# Side-chain choices in a minibinder against prophage PssSM-03

A protein surface that sets arginines beside tyrosines poses a mixed chemical problem. Arginine ends in a positive charge but reaches it through a greasy stalk, while tyrosine carries a polar hydroxyl on a broad ring. A binder has to cover the nonpolar parts without stranding the polar ones away from water. The target here, a protein from the Pseudomonas prophage PssSM-03 (possibly a single domain of it), presented such a surface, mostly on helices, to a minibinder of 64 residues.

Target sequence: MSKQFDMELFLAGVLTGSHATRRRHVRQAKIIQAEIAEHWQRKTPWAWQRKHVAWFLDHRLAERSQATRYYYLLTVQLLARRLETSWVFHR

Starting binder sequence: MLSPDELDEVLDFLEPNQEVYEKFMNYLDNGEISSEDREAIYKLVKASPDKGKEIAELLEKFEQ

All structures and effects described here came from computation, not from experiment. Each variant carried one mutation and was compared with the reference, meaning the best design up to that point, beginning with the starting binder.

1. Here Leu28His lowered predicted binding sharply. In the binder's second helix, Leu28 had rested against target Tyr71 while its backbone hydrogen-bonded to target Thr68. The variant could not be placed reliably, so its contacts were unknown, but a polar imidazole was plausibly a poor substitute for leucine against an aromatic ring. Leu28 stayed.

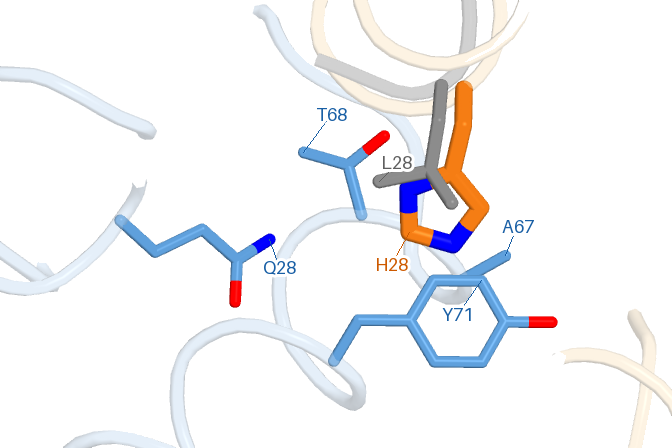
Leu28His overlaid on the reference pose near target Gln28, Ala67, Thr68 and Tyr71, with the old side chain gray, the new one orange and target residues blue. Throughout, dashed lines are the polar contacts of just the one model drawn; the text goes by what most predictions agree on, which may be fewer bonds.

2. Asp29Tyr was tried, and modelled binding dropped steeply. Asp29, also in the second helix, had made a salt bridge with target Arg27, a backbone hydrogen bond to target Arg64, and both a hydrogen bond and packing contact with target Tyr72. No trustworthy pose emerged with tyrosine, whose ring may have been too bulky for this spot. The mutation was dropped.

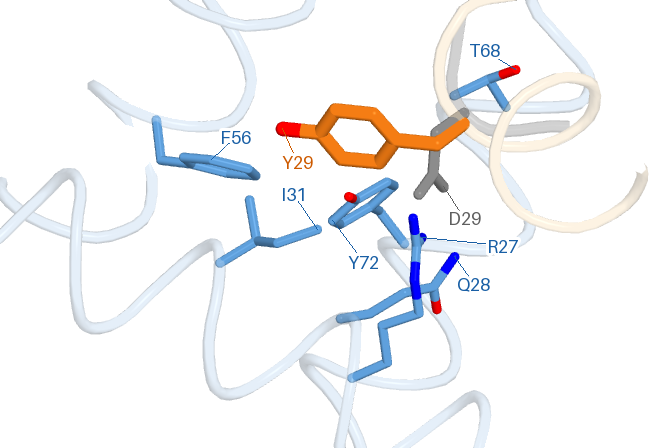
Asp29Tyr overlaid on the reference pose, with target Arg27, Gln28, Ile31 and Tyr72 among the residues drawn.

3. The computed interface with Leu28Phe was worse than that of the reference. Phenylalanine kept the hydrophobic character that leucine had offered target Tyr71, yet the variant's binding geometry was uncertain. This suggested that shape mattered here as well as greasiness, and leucine was kept.

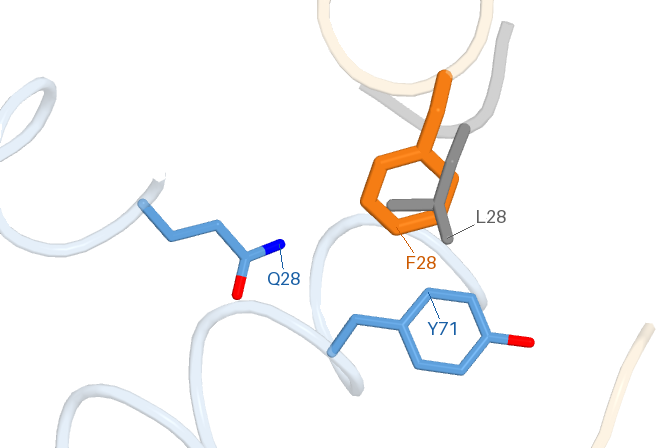
Leu28Phe beside target Gln28 and Tyr71.

4. Predicted binding under Leu28Arg was severely impaired. No dependable arrangement replaced leucine's contact with target Tyr71. A long cation probably fitted poorly on a surface already rich in arginine, and the reference remained the starting binder.

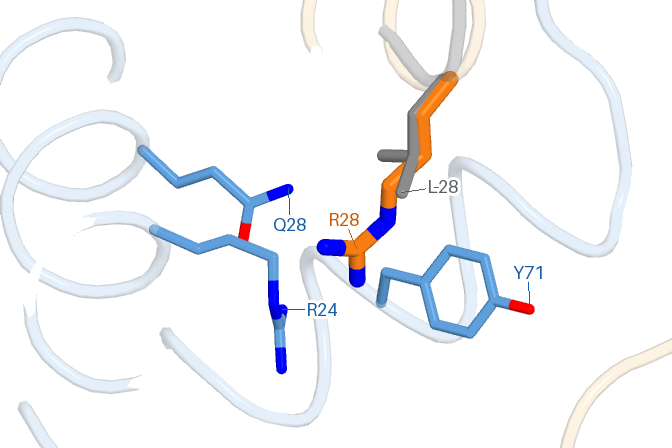
Leu28Arg overlaid on the reference pose near target Arg24, Gln28 and Tyr71.

5. Leu7Ser was expected to weaken binding. From the binder's first helix, Leu7 had lain against both Arg24 and Tyr71 of the target. The variant's pose was unresolved, but serine was presumably too short and polar to span those two side chains. It was not adopted.

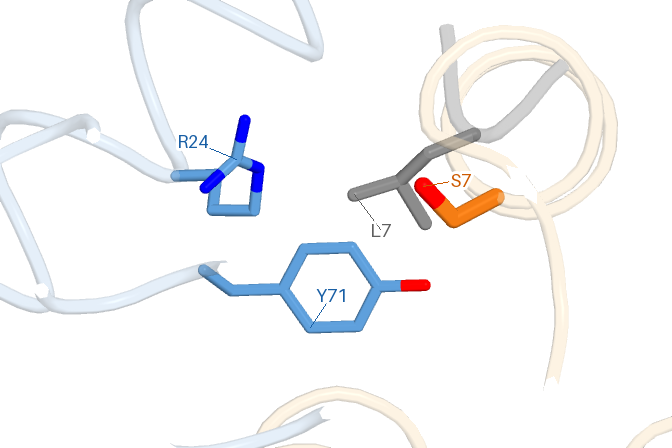
Leu7Ser with target Arg24 and Tyr71.

6. With Asp8Leu, modelled binding deteriorated greatly relative to the reference. Asp8, in the first helix, had touched target Thr21 and hydrogen-bonded to it. A leucine side chain cannot accept a hydrogen bond, which may explain the loss, although there was no reliable pose to inspect. Asp8 was retained.

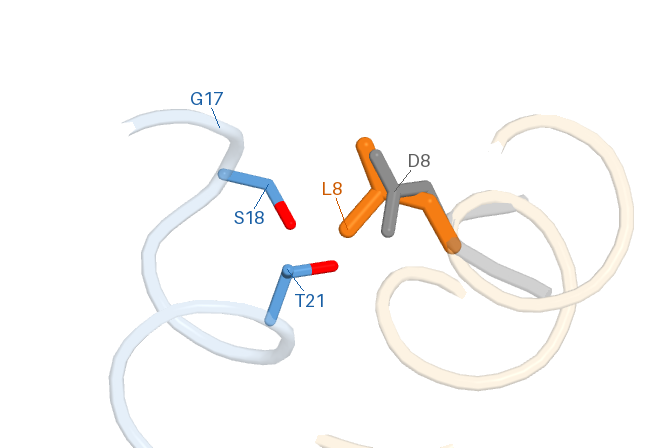
Asp8Leu overlaid on the reference pose near target Gly17, Ser18 and Thr21.

7. Here Glu22Asp raised predicted binding. Shortening this second-helix acid by one methylene moved its salt bridge from target Arg27 to target Arg23. Nearby, binder Gln18 exchanged its hydrogen bond to Arg23 for a packing contact, and binder Tyr21 settled against target Ala20. The shorter side chain may have held its charge in a better place, with less flexibility to lose on binding. This variant became the reference.

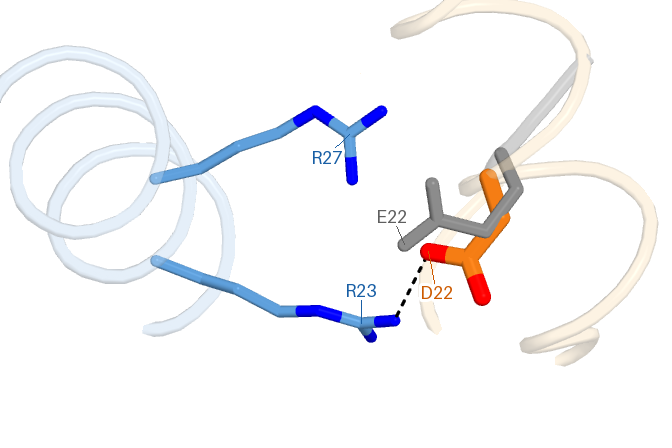
Glu22Asp with target Arg23 and Arg27.

8. Gln18Glu was tried, and binding rose in the model. Gln18, in the second helix, had only leaned on target Arg23, whereas glutamate formed a salt bridge with it. Binder Glu15 gave up its own bridge to Arg23 and gained a hydrogen bond to the backbone of target Ala20, while binder Tyr21 lost its packing on that alanine. The gain could have come from this rearrangement as much as from the charge itself. Glu18 joined Asp22 in the reference.

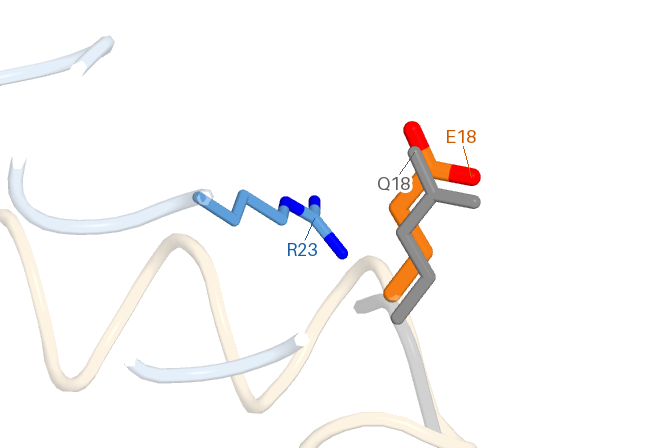
Gln18Glu beside target Arg23.

9. The computed interface with Asp8Tyr was far worse than that of the reference. By now Asp8 was hydrogen-bonding to both Ser18 and Thr21 of the target, and tyrosine yielded no credible pose. Together with the leucine result, this suggested that the two target hydroxyls favored a compact acceptor over a larger, greasier group. Aspartate stayed.

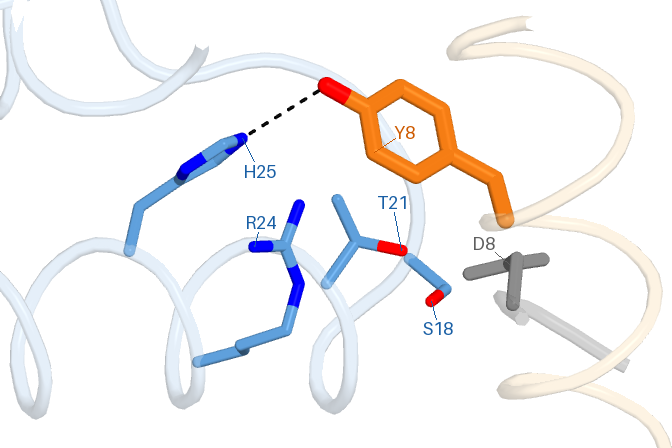
Asp8Tyr with target Ser18, Thr21, Arg24 and His25.

10. Predicted binding under Leu7Ile was strongly impaired. Isoleucine still met target Tyr71 but no longer reached target Arg24, and neighboring binder Asp8 lost its hydrogen bond to target Ser18. Isoleucine branches closer to the backbone than leucine does, so the same atoms apparently could not fill the same space. Leu7 was kept.

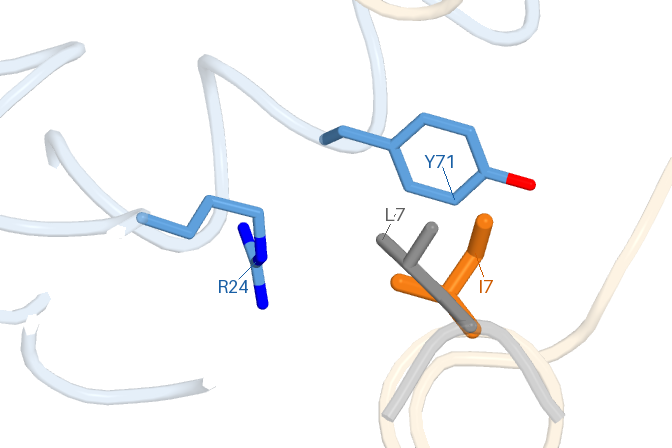
Leu7Ile with target Arg24 and Tyr71.

11. Asp12Lys was expected to improve binding greatly. In the first helix, Asp12 had hydrogen-bonded to target Ser18, while lysine simply lay against that residue. This exchange did not by itself explain so large a gain. Lysine favors helices more than aspartate does and may also have eased repulsion among the binder's own acids, including Asp8 and Glu15. Lys12 was carried forward in the new reference.

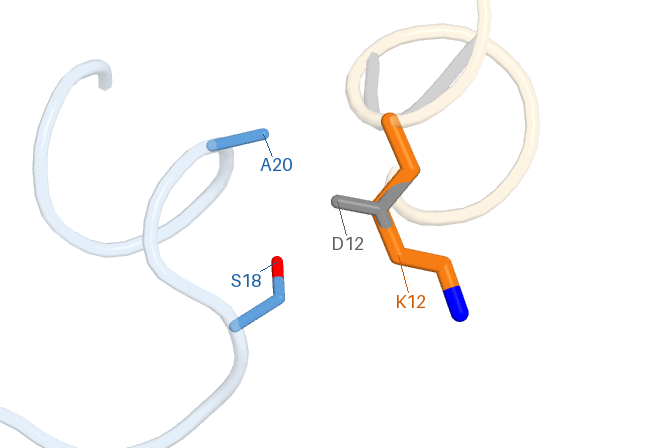
Asp12Lys near target Ser18 and Ala20.

12. With Asp29Ser, modelled binding persisted essentially unchanged. Aspartate's links to target Arg27, Gln28, Arg64 and Tyr72 gave way to a backbone hydrogen bond to Tyr72. Binder Pro4 left target Tyr70, and binder Tyr21 and Asn26 lost hydrogen bonds to the target's Arg24 backbone and Arg27, respectively. New packing of binder Leu28 on target Arg24 and binder Phe62 on target Tyr71 may have compensated. The salt bridge thus seemed dispensable with a small residue here, but the reference kept Asp29.

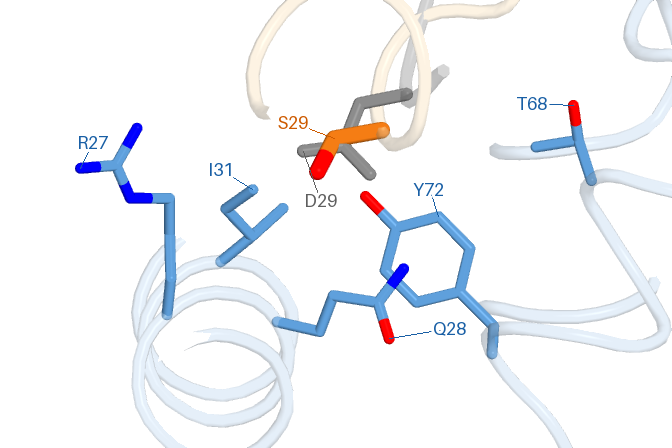
Asp29Ser among target Arg27, Gln28, Ile31, Thr68 and Tyr72.

13. Here Tyr21Phe kept predicted binding about steady. Removing the hydroxyl from this second-helix residue erased its hydrogen bonds to the backbone of target Ala20 and Arg24. The ring still lay on target Arg23, and binder Leu28 gained contact with Arg24. The hydrogen bonds may have added little net benefit, as often happens when polar groups must give up water to pair. Tyr21 remained.

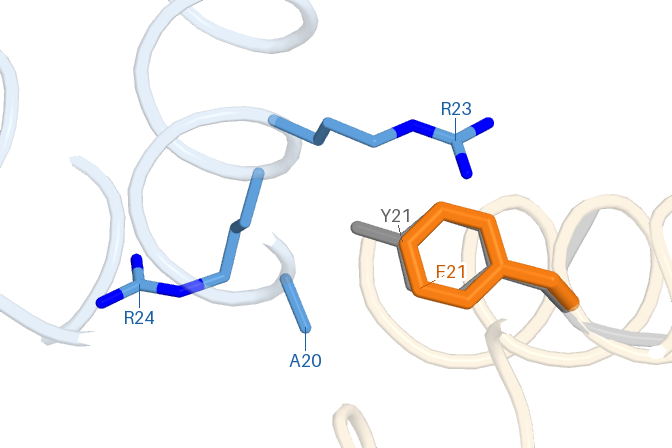
Tyr21Phe with target Ala20, Arg23 and Arg24.

14. Asp29Gln was tried, and modelled binding dropped. Glutamine pressed against target Arg27, Ile31 and Tyr72, and binder Leu28 picked up target Arg24, but aspartate's salt bridge and hydrogen bonds were gone. Since serine had been tolerated and tyrosine had not, excess size was a likelier cause than lost charge alone. The variant was set aside.

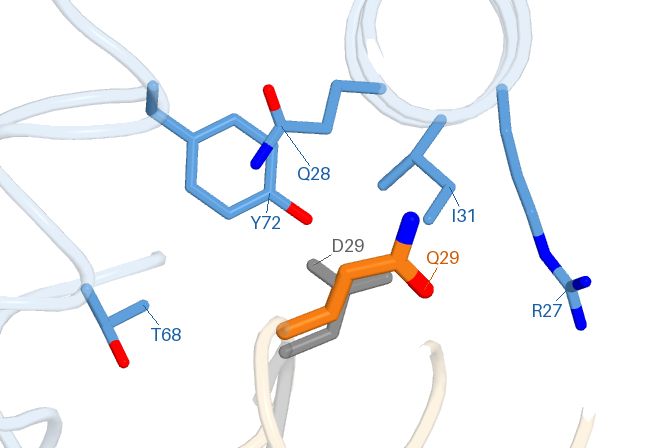
Asp29Gln among target Arg27, Gln28, Ile31, Thr68 and Tyr72.

15. The computed interface with Glu18Tyr was about equal to that of the reference. Tyrosine only grazed target Arg23, where glutamate had formed a salt bridge. The contacts did not explain the tie, which cautioned against crediting glutamate's earlier advantage over glutamine to charge alone. Glu18 stayed.

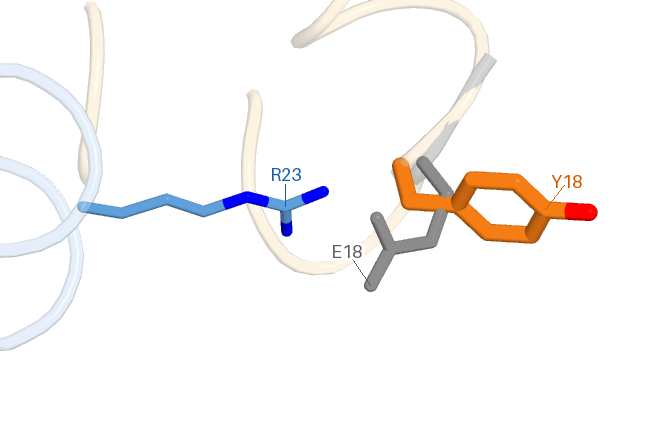
Glu18Tyr beside target Arg23.

16. Predicted binding under Leu11Met was impaired. Leu11, in the first helix, had nestled against target Ala20 and Arg24, and methionine kept both partners while adding target Thr21. Touching more of the target therefore did not help, perhaps because the flexible methionine cost more to hold in place. Leucine was retained.

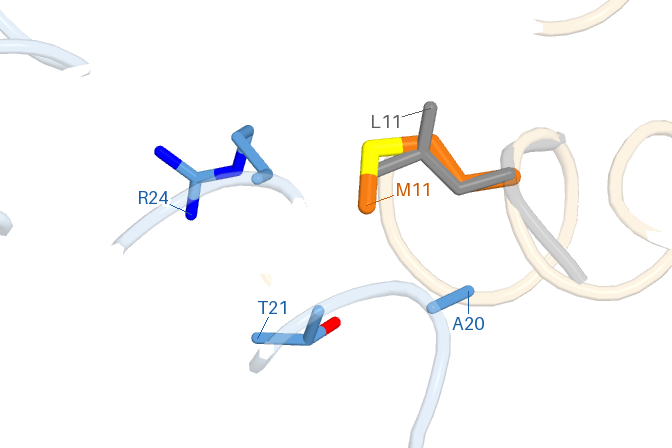
Leu11Met with target Ala20, Thr21 and Arg24.

17. Leu2Lys was expected to weaken binding markedly. In the binder's opening loop, the backbone of Leu2 had hydrogen-bonded to target Tyr71. Lysine scarcely brushed target Tyr70 and Tyr71, and binder Met1 lost its hold on target Ala67 and Tyr70. Although the original contact ran through the backbone, the leucine side chain probably helped position the loop. The mutation was not kept.

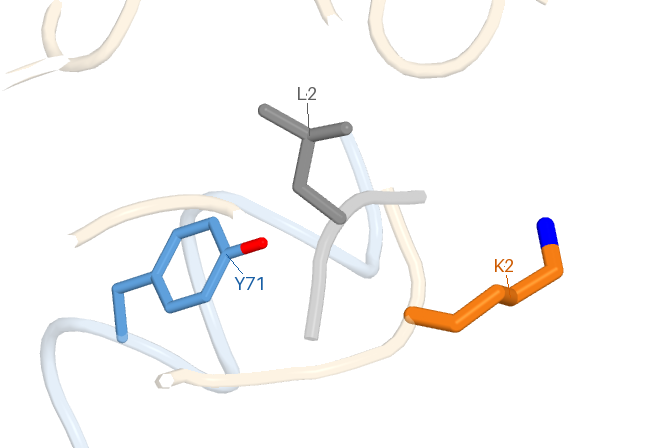
Leu2Lys near target Tyr71.

18. With Tyr21Gln, modelled binding deteriorated relative to the reference. Glutamine hydrogen-bonded to target Arg23, replacing tyrosine's packing there and its bonds to the target backbone. Binder Met25, Leu28 and Asp29 gained contacts with target Arg23, Arg24 and Ile31, respectively, but binder Pro4 parted from target Tyr70 and binder Glu15 from target His19. Read alongside the phenylalanine variant, this pointed to the ring as the useful part of Tyr21, which was kept.

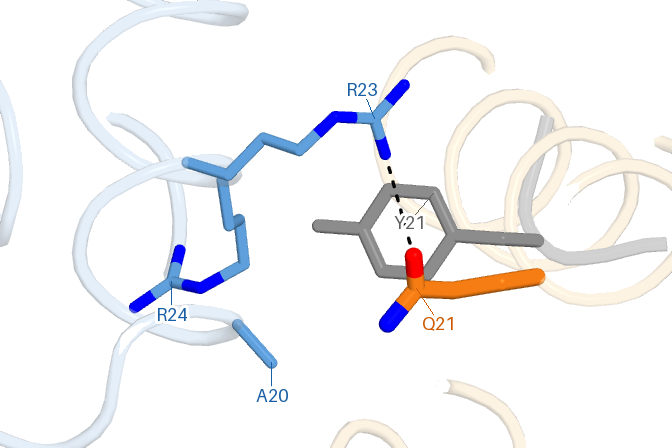
Tyr21Gln with target Ala20, Arg23 and Arg24.

19. Here Lys12Leu lowered predicted binding. Leucine maintained contact with target Ser18 and added target Ala20, but binder Glu15 lost its hydrogen bond to that alanine's backbone. Because leucine also favors helices, lysine's advantage probably involved more than helix stability, perhaps its charge or its compatibility with Glu15. Lys12 stayed.

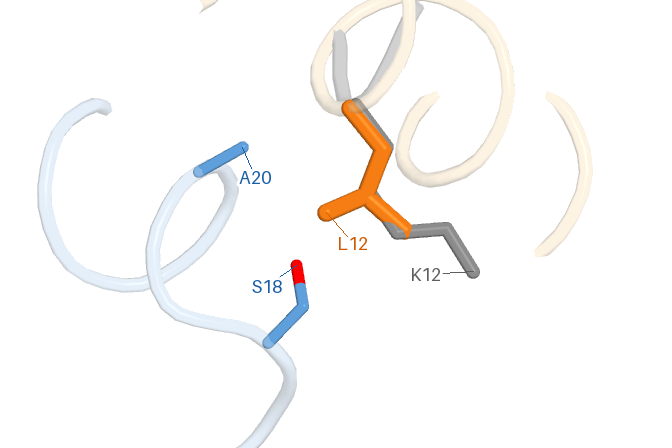
Lys12Leu near target Ser18 and Ala20.

The best design of the series combined Glu22Asp, Gln18Glu and Asp12Lys. Its predicted binding was far better than that of the starting binder, and its interface was modelled with confidence.

Final binder sequence: MLSPDELDEVLKFLEPNEEVYDKFMNYLDNGEISSEDREAIYKLVKASPDKGKEIAELLEKFEQ

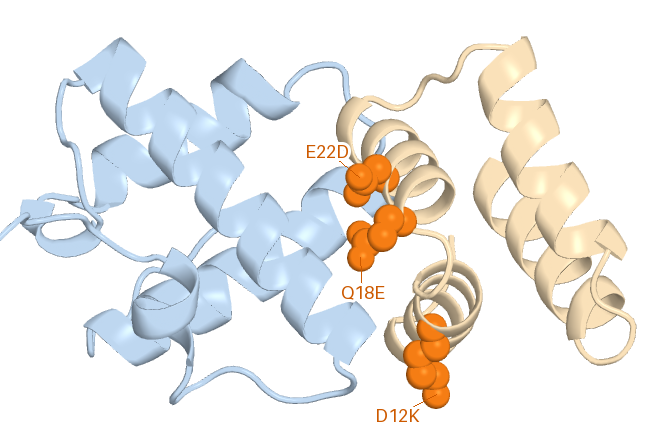
The whole final complex, with the target pale blue, the binder pale orange and the side chains that differ from the start shown as orange spheres.

Overall, the predictions favored a closely fitted hydrophobic center, with binder Leu7, Leu11 and Leu28 covering target Ala20, Arg24 and Tyr71. Leucine beat every alternative tried at these positions, including other hydrophobic residues. Binder position 21 did best with an aromatic ring against target Arg23, with or without a hydroxyl, and the opening loop preferred leucine to lysine at position 2.

Around that center, the predictions favored binder Asp8 for the hydroxyls of target Ser18 and Thr21, and lysine over aspartate or leucine at binder position 12. They also preferred the shorter acid at binder position 22, which in the final complex bridged both Arg23 and Arg27 of the target. Binder position 18 accepted glutamate or tyrosine, and position 29 suited a small polar residue, aspartate or serine. The changes to avoid, by these predictions, were added bulk at binder positions 8 and 29, loss of the ring at 21, and polar or differently shaped replacements for the central leucines.